# Fitting a nanobody to Cas2, substitution by substitution

The target is the CRISPR-associated endonuclease Cas2 from Gluconobacter: MTSWIVSYDLRNAEGSQDYQPLWDYLKAHGAHRVQKSLWFLASPLSAKDLTKMLQSLIHPKDRILVAELVTNSWWVNAMPGTNDWVKANPPSR

The starting binder is a 115-residue nanobody: QVQLVESGGGLVQAGGSLRLSCAASGFTSDPYINAWYRQAPGKEREWVAAIFKRFNSIKYADSVKGRFTISRDNAKNTVYLQMNSLKPEDTAVYYCYVFNKGAYWGQGTQVTVSA

Predicted complex (target, then binder):
């Protein structure tokens, strides 16, 4: 299991039903929303394969970035529960 | 109530072929994702191939492109993985995966490729 940072820019409003598969995926896999368009997600997939999966759930021209969350990471005013999520899903390096 | 049952695994020589099947039951709507994953001993489960409802697209892991083909028979609610030109590195337990508001996994079927 690796802890990932997932960030996106979506062309349609986040309340659009077009993105319900993305929200369902994030929820089903225990992702935590850290910022408006940025989540932490634990997954055994590589960054490349996780990106392929997530890209399939959004419009082809939407932007998505997947990066490894490492121990040398810091945040200010993250959404509630972020520290607890990282405790439960610690970076592997 | 939701069930995924894989079949078609077995022992095969390198260069050979196998066809895996995943019969699905108990779903109330068409899934967003139908996929195959595999897990070799001592390794993490890895993605192999997927069919995505959105845009009717199919994607493969680089390690299997050109050798494996995923397909779906909607009338039978069955997803297939045709595996050709098998290599010893393809030896793993293969899992059917369905994503439909929740993630569902089959019990797995063993594929063993001998040199």

The site centres on two helical stretches of Cas2, one carrying Pro21, Asp24, Tyr25, Ala28 and His29, the other running from Lys48 to Leu57. The nanobody meets them with its three binding loops (CDR1, CDR2 and CDR3) and part of its framework. Residues are numbered sequentially along each chain, without an antibody numbering scheme.

All structures and outcomes here are computed predictions that have not been checked by experiment. Each round alters the parent sequence, meaning the best design so far.

## 1. Phe99 to Tyr

Might changing Phe99 to Tyr make the nanobody bind more poorly?

Prediction: Yes, poorer binding is expected.

In the parent sequence, this CDR3 ring rests against Asp24, Tyr25 and Ala28 of Cas2. Tyrosine adds only a hydroxyl, yet the variant cannot be placed reliably on the target. The extra length or polarity may suit this patch badly. Phe99 stays.

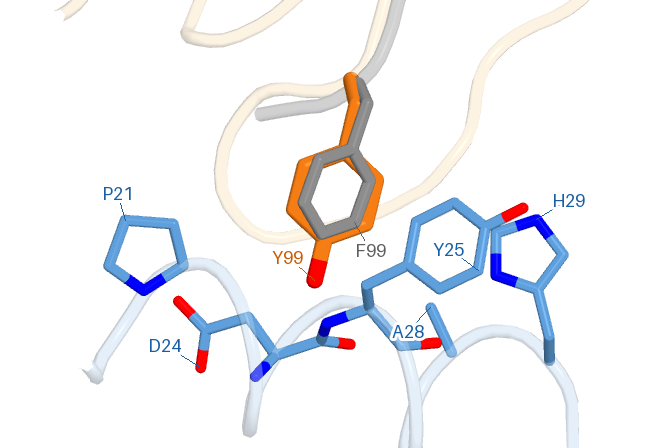
Phe99 to Tyr overlaid on the parent's pose, with the old side chain gray, the new one orange, and target residues Pro21, Asp24, Tyr25, Ala28 and His29 blue. In every panel, a dashed line is a polar contact in that particular model; the description keeps to bonds found in a majority of the models.

## 2. Ile33 to Lys and Phe52 to Ile

Is there any binding benefit from Ile33 to Lys together with Phe52 to Ile?

Prediction: None. The pair is a predicted liability.

Ile33 in CDR1 touches the target's Tyr25 and Leu57, while Phe52 in CDR2 covers its Met53 and Ser56. The variant has no dependable binding position. Burying a charge or losing an aromatic face could each be responsible, and neither substitution is kept.

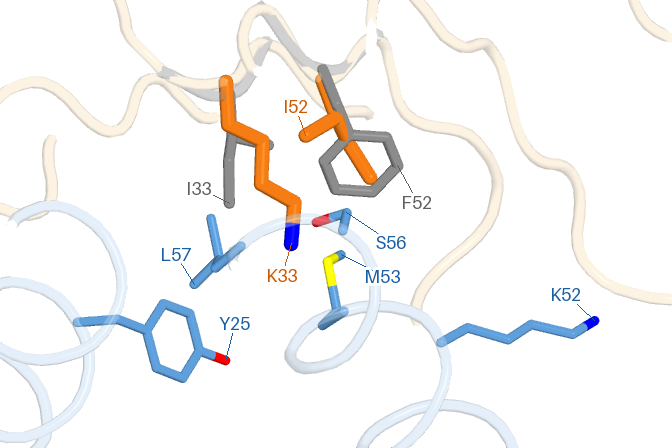
Ile33 to Lys and Phe52 to Ile overlaid on the parent's pose, beside target Tyr25, Lys52, Met53, Ser56 and Leu57.

## 3. Tyr97 to Phe

What does Tyr97 to Phe do to binding?

Prediction: It impairs modelled binding.

Tyr97, in CDR3, forms a hydrogen bond with the target's His29. Phenylalanine keeps the ring but lacks the hydroxyl, and the arrangement of the complex becomes uncertain. This suggests that the bond helps position the nanobody. Tyr97 is retained.

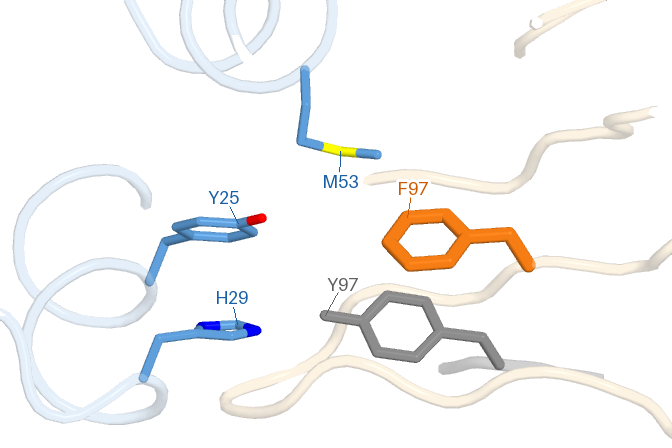
Tyr97 to Phe, with target Tyr25, His29 and Met53.

## 4. Asn56 to Gly

Does Asn56 to Gly reduce how well the nanobody holds on?

Prediction: No, the hold should be about the same.

Neither residue makes lasting contact with Cas2 from this CDR2 position, so removing the side chain probably costs little. With nothing gained, the parent sequence keeps Asn56.

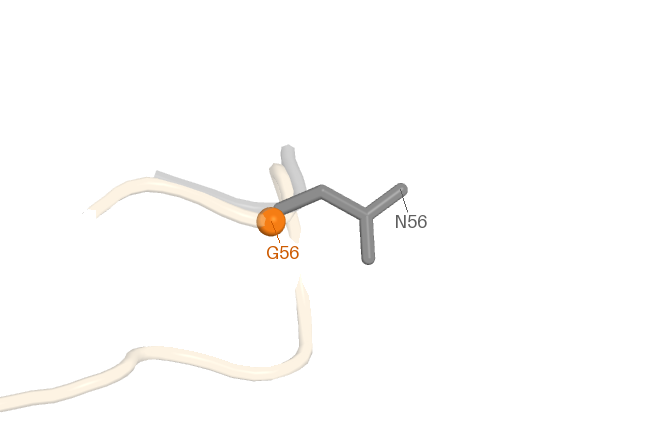
Asn56 to Gly, with no target residue near enough to show.

## 5. Phe99 to Ser

Could Phe99 to Ser give the nanobody a tighter hold?

Prediction: No, a looser hold is expected.

Serine is small and polar, unlikely to cover the target's Asp24, Tyr25 and Ala28 as the ring does, and no convincing complex emerges. Together with round 1, this points to a preference for a large, nonpolar side chain here. Phe99 remains.

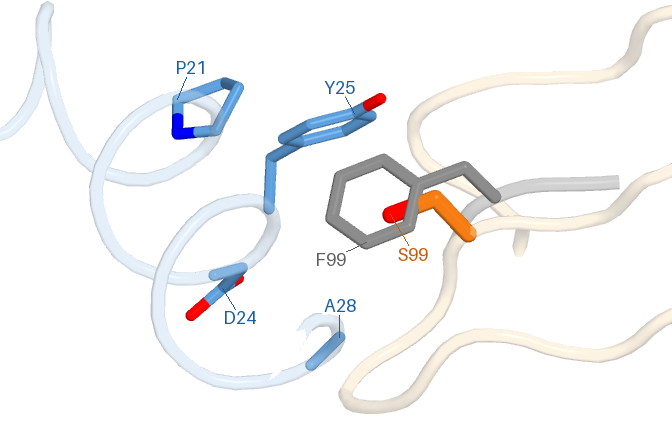
Phe99 to Ser, with target Pro21, Asp24, Tyr25 and Ala28.

## 6. Tyr32 to Asp

Is Tyr32 to Asp an improvement or a regression from the parent sequence?

Prediction: Neither; computed binding is on par.

Tyr32 in CDR1 leans on the target's Pro21, and aspartate keeps that contact despite being smaller and charged. The position apparently does not need an aromatic ring. The substitution is not carried forward.

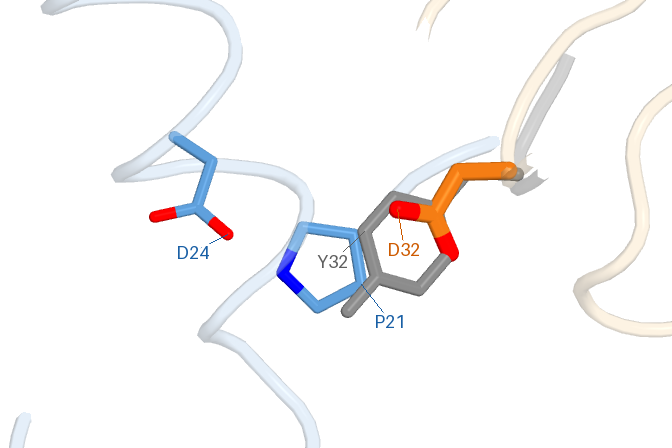
Tyr32 to Asp, with target Pro21 and Asp24.

## 7. Phe55 to Gln and Ala103 to Leu

Might Phe55 to Gln combined with Ala103 to Leu make binding poorer?

Prediction: No; this variant is expected to bind better.

In CDR2, Phe55 lies against the target's His59 and Pro60, whereas glutamine settles on its Ser56. In CDR3, Ala103 only grazes the target's Ala28 and His29, and the longer leucine makes fuller contact with both.

Elsewhere, the nanobody's Phe99 gains contact with target Leu57, its Arg54 stops resting against target Asp18, and its Asp62 loses a salt bridge to target Lys52. Better filling by leucine is a plausible contributor, but the credit cannot be divided. Both substitutions enter the parent sequence.

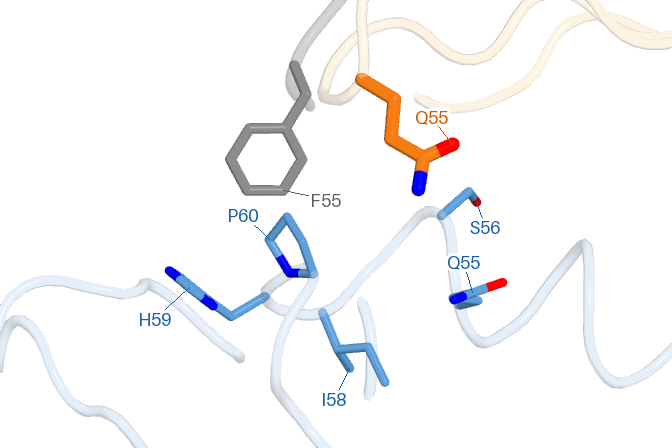
The nanobody's Phe55 to Gln, with target Gln55, Ser56, Ile58, His59 and Pro60.

## 8. Gln55 to Arg

Is there any binding benefit from changing the nanobody's Gln55 to Arg?

Prediction: No benefit is expected, and no harm.

Arginine gives up the contact with target Ser56, reaching instead to Pro60 and hydrogen bonding to the backbone of Ile58 on Cas2. The trade seems roughly even, so a new hydrogen bond need not mean a better design. Glutamine stays.

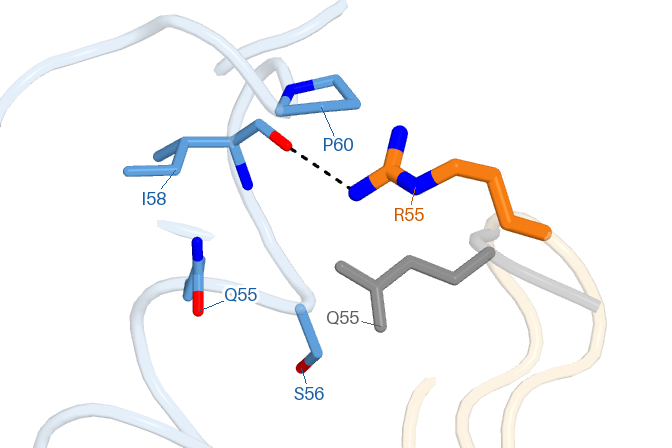
The nanobody's Gln55 to Arg, with target Gln55, Ser56, Ile58 and Pro60.

## 9. Lys101 to Gly

What does Lys101 to Gly do to binding?

Prediction: It greatly enhances modelled binding.

Lys101 in CDR3 only brushes the target's Asp24 and Ala28, and glycine keeps just a faint contact with Asp24. The contacts do not explain the gain. Glycine permits backbone shapes that other residues disfavor, so it may help the loop settle. Gly101 joins the parent sequence.

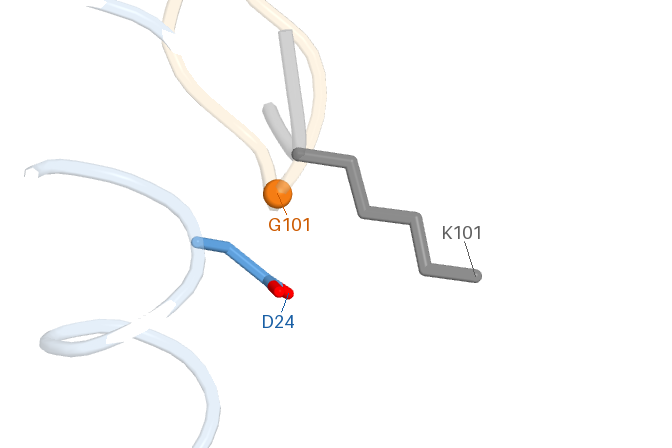
Lys101 to Gly, with target Asp24.

## 10. Phe52 to Trp and Gln55 to Thr

Could Phe52 to Trp plus Gln55 to Thr tighten the nanobody's hold?

Prediction: No, the predicted hold is much looser.

Both CDR2 residues touch the target's Ser56, and Phe52 also meets its Met53. With both replaced, the nanobody finds no clear seat. Tryptophan may be too bulky, or the short, branched threonine may disturb the loop. Both are discarded.

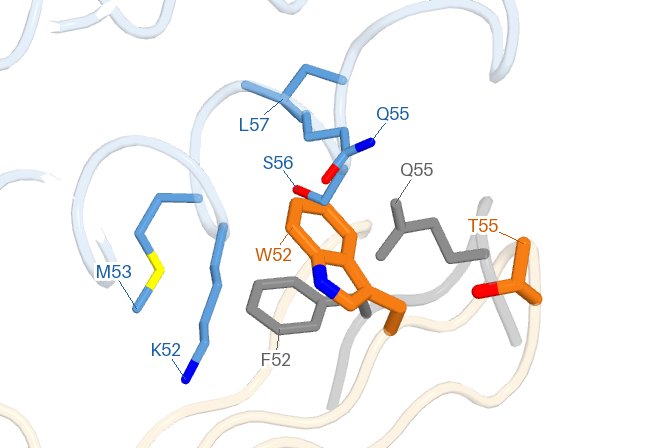
Phe52 to Trp and Gln55 to Thr overlaid on the parent's pose, beside target Lys52, Met53, Gln55, Ser56 and Leu57.

## 11. Ile33 to Val and Gln55 to His

Is a nanobody with Ile33 to Val and Gln55 to His an improvement or a regression?

Prediction: A large regression in computed binding.

Ile33 now contacts the target's Tyr25, Met53 and Leu57, spanning both helices, while the nanobody's Gln55 rests on target Ser56. The variant's placement is too uncertain to read contacts from. Valine, one carbon smaller, could leave a gap in this hydrophobic cluster, though histidine may also be at fault. The parent sequence stands.

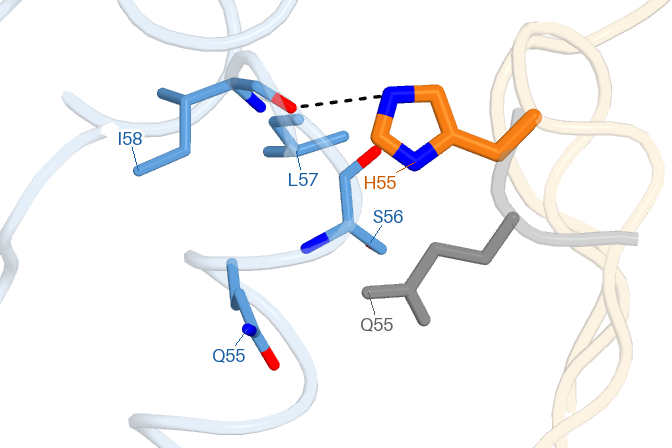
The nanobody's Gln55 to His, with target Gln55, Ser56, Leu57 and Ile58.

## 12. Tyr97 to Phe and Gly101 to Asn

Might Tyr97 to Phe together with Gly101 to Asn make binding poorer?

Prediction: Yes, far poorer binding is expected.

The pair removes the hydroxyl that bonds to target His29 and replaces the flexible glycine near target Asp24, leaving no well-defined complex. Tyr97 to Phe is unfavorable alone in round 3, and asparagine may add to the cost by restricting CDR3. Neither is kept.

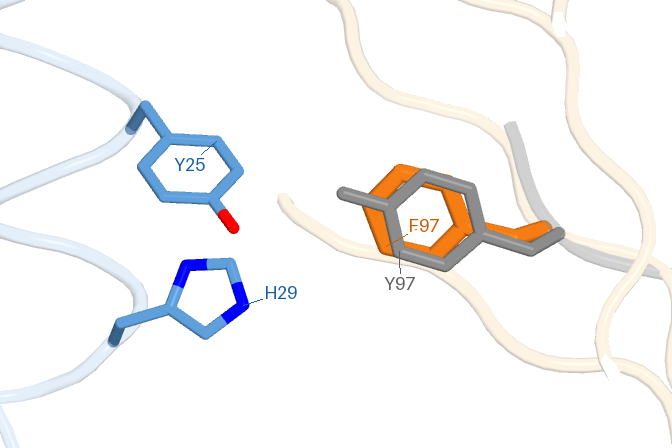
Tyr97 to Phe, with target Tyr25 and His29.

## 13. Ala50 to Asp

Is there any binding benefit from Ala50 to Asp?

Prediction: None. It is predicted to be a serious liability.

Ala50 in CDR2 sits just within reach of the target's Met53, and the aspartate variant has no reliable fit. A larger, charged group beside methionine would probably shed water without finding a polar partner. Even a light contact can leave little freedom to substitute. Ala50 stays.

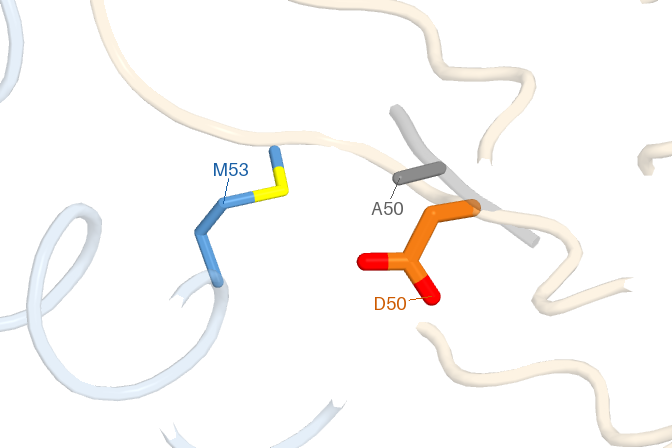
Ala50 to Asp, with target Met53.

## 14. Asn34 to Thr

What does Asn34 to Thr do to binding?

Prediction: It enhances modelled binding.

Neither residue at this CDR1 position consistently touches Cas2. The difference appears in CDR2, where Arg54 gains a salt bridge to the target's Asp18 and a contact with its Pro21. Threonine may act indirectly, by adjusting how the loops sit. Thr34 is carried forward.

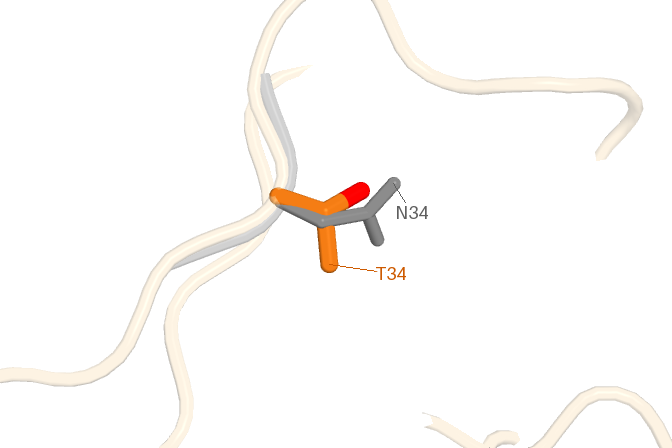
Asn34 to Thr, with no target residue near enough to show.

## 15. Leu103 to Asp

Does Leu103 to Asp reduce how well the nanobody holds on?

Prediction: Yes, the expected hold is sharply reduced.

Leu103 lies against the target's His29, and with aspartate there the complex cannot be modelled with confidence. Since alanine and leucine are both accommodated, the likely problem is a charge where nonpolar surface fits better. Leu103 remains.

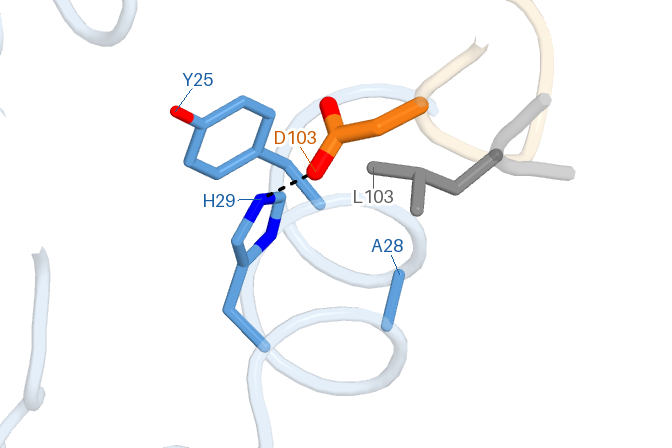
Leu103 to Asp, with target Tyr25, Ala28 and His29.

## 16. Arg54 to Ile and Phe99 to Tyr

Could Arg54 to Ile plus Phe99 to Tyr give a tighter hold?

Prediction: No, a far looser hold is predicted.

Isoleucine keeps Arg54's contact with target Pro21 and rests on Leu57, but loses the salt bridge to Asp18 and the hydrogen bonds to the backbones of Asp18 and Leu57. The nanobody's Tyr99 still covers target Asp24, Tyr25 and Leu57, and trades packing against Pro21 for hydrogen bonds to the backbones of Pro21 and Tyr25. The nanobody's Gln55 also gains bonds to the target backbone at Gln55 and Ile58.

These new bonds apparently fail to compensate. Losing arginine's interactions may be costly, but Phe99 to Tyr is also unfavorable alone in round 1. Both are rejected.

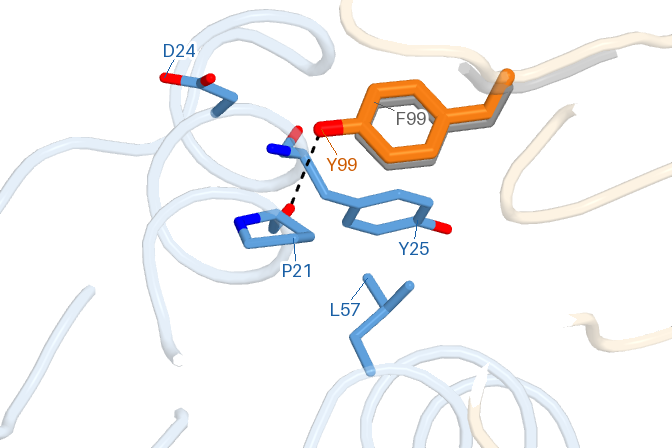
Phe99 to Tyr, with target Pro21, Asp24, Tyr25 and Leu57.

## What Cas2 wants from a binder

The best design overall is: QVQLVESGGGLVQAGGSLRLSCAASGFTSDPYITAWYRQAPGKEREWVAAIFKRQNSIKYADSVKGRFTISRDNAKNTVYLQMNSLKPEDTAVYYCYVFNGGLYWGQGTQVTVSA

It carries Asn34 to Thr, Phe55 to Gln, Lys101 to Gly and Ala103 to Leu. It is predicted to bind far better than the starting nanobody, with moderate confidence in the modelled interface.

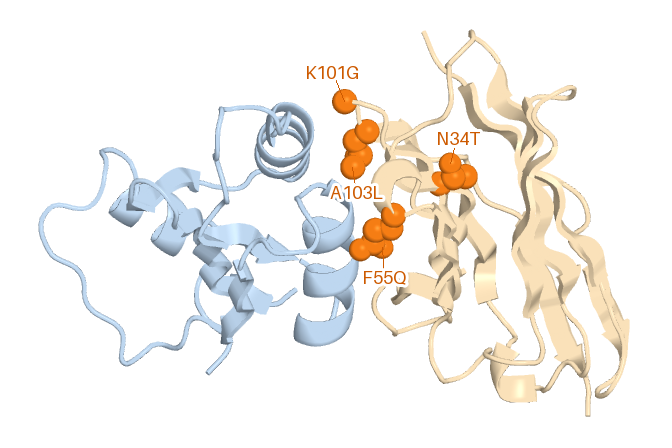
The final complex, with Cas2 pale blue, the nanobody pale orange and the side chains that differ from the start as orange spheres.

The predictions favor a close hydrophobic fit over the target's Tyr25, Met53 and Leu57, supplied by the nanobody's Ile33, Phe52 and Phe99. The case for phenylalanine at 99 is the most direct, since 33 and 52 change only alongside other positions. The target's His29 is best served by a hydrogen-bonding tyrosine at 97 and a nonpolar residue such as leucine at 103, while its Asp18 pairs with a positive arginine at 54.

The nanobody's framework adds contacts that no round tests: Trp47 against target Asp49, Lys52 and Met53, Asp62 with target Lys48, and Glu44 with target Met1 and Pro44.

Glycine at nanobody position 101 and threonine at 34 are favored despite little or no contact, perhaps through loop shape. There is some latitude at 32, 55 and 56, which accept aspartate, arginine and glycine respectively. The predictions argue against aspartate at 50 or 103, tyrosine or serine at 99, and losing the hydroxyl at 97, and they suggest caution in changing the size or charge of residues 33, 52 and 54.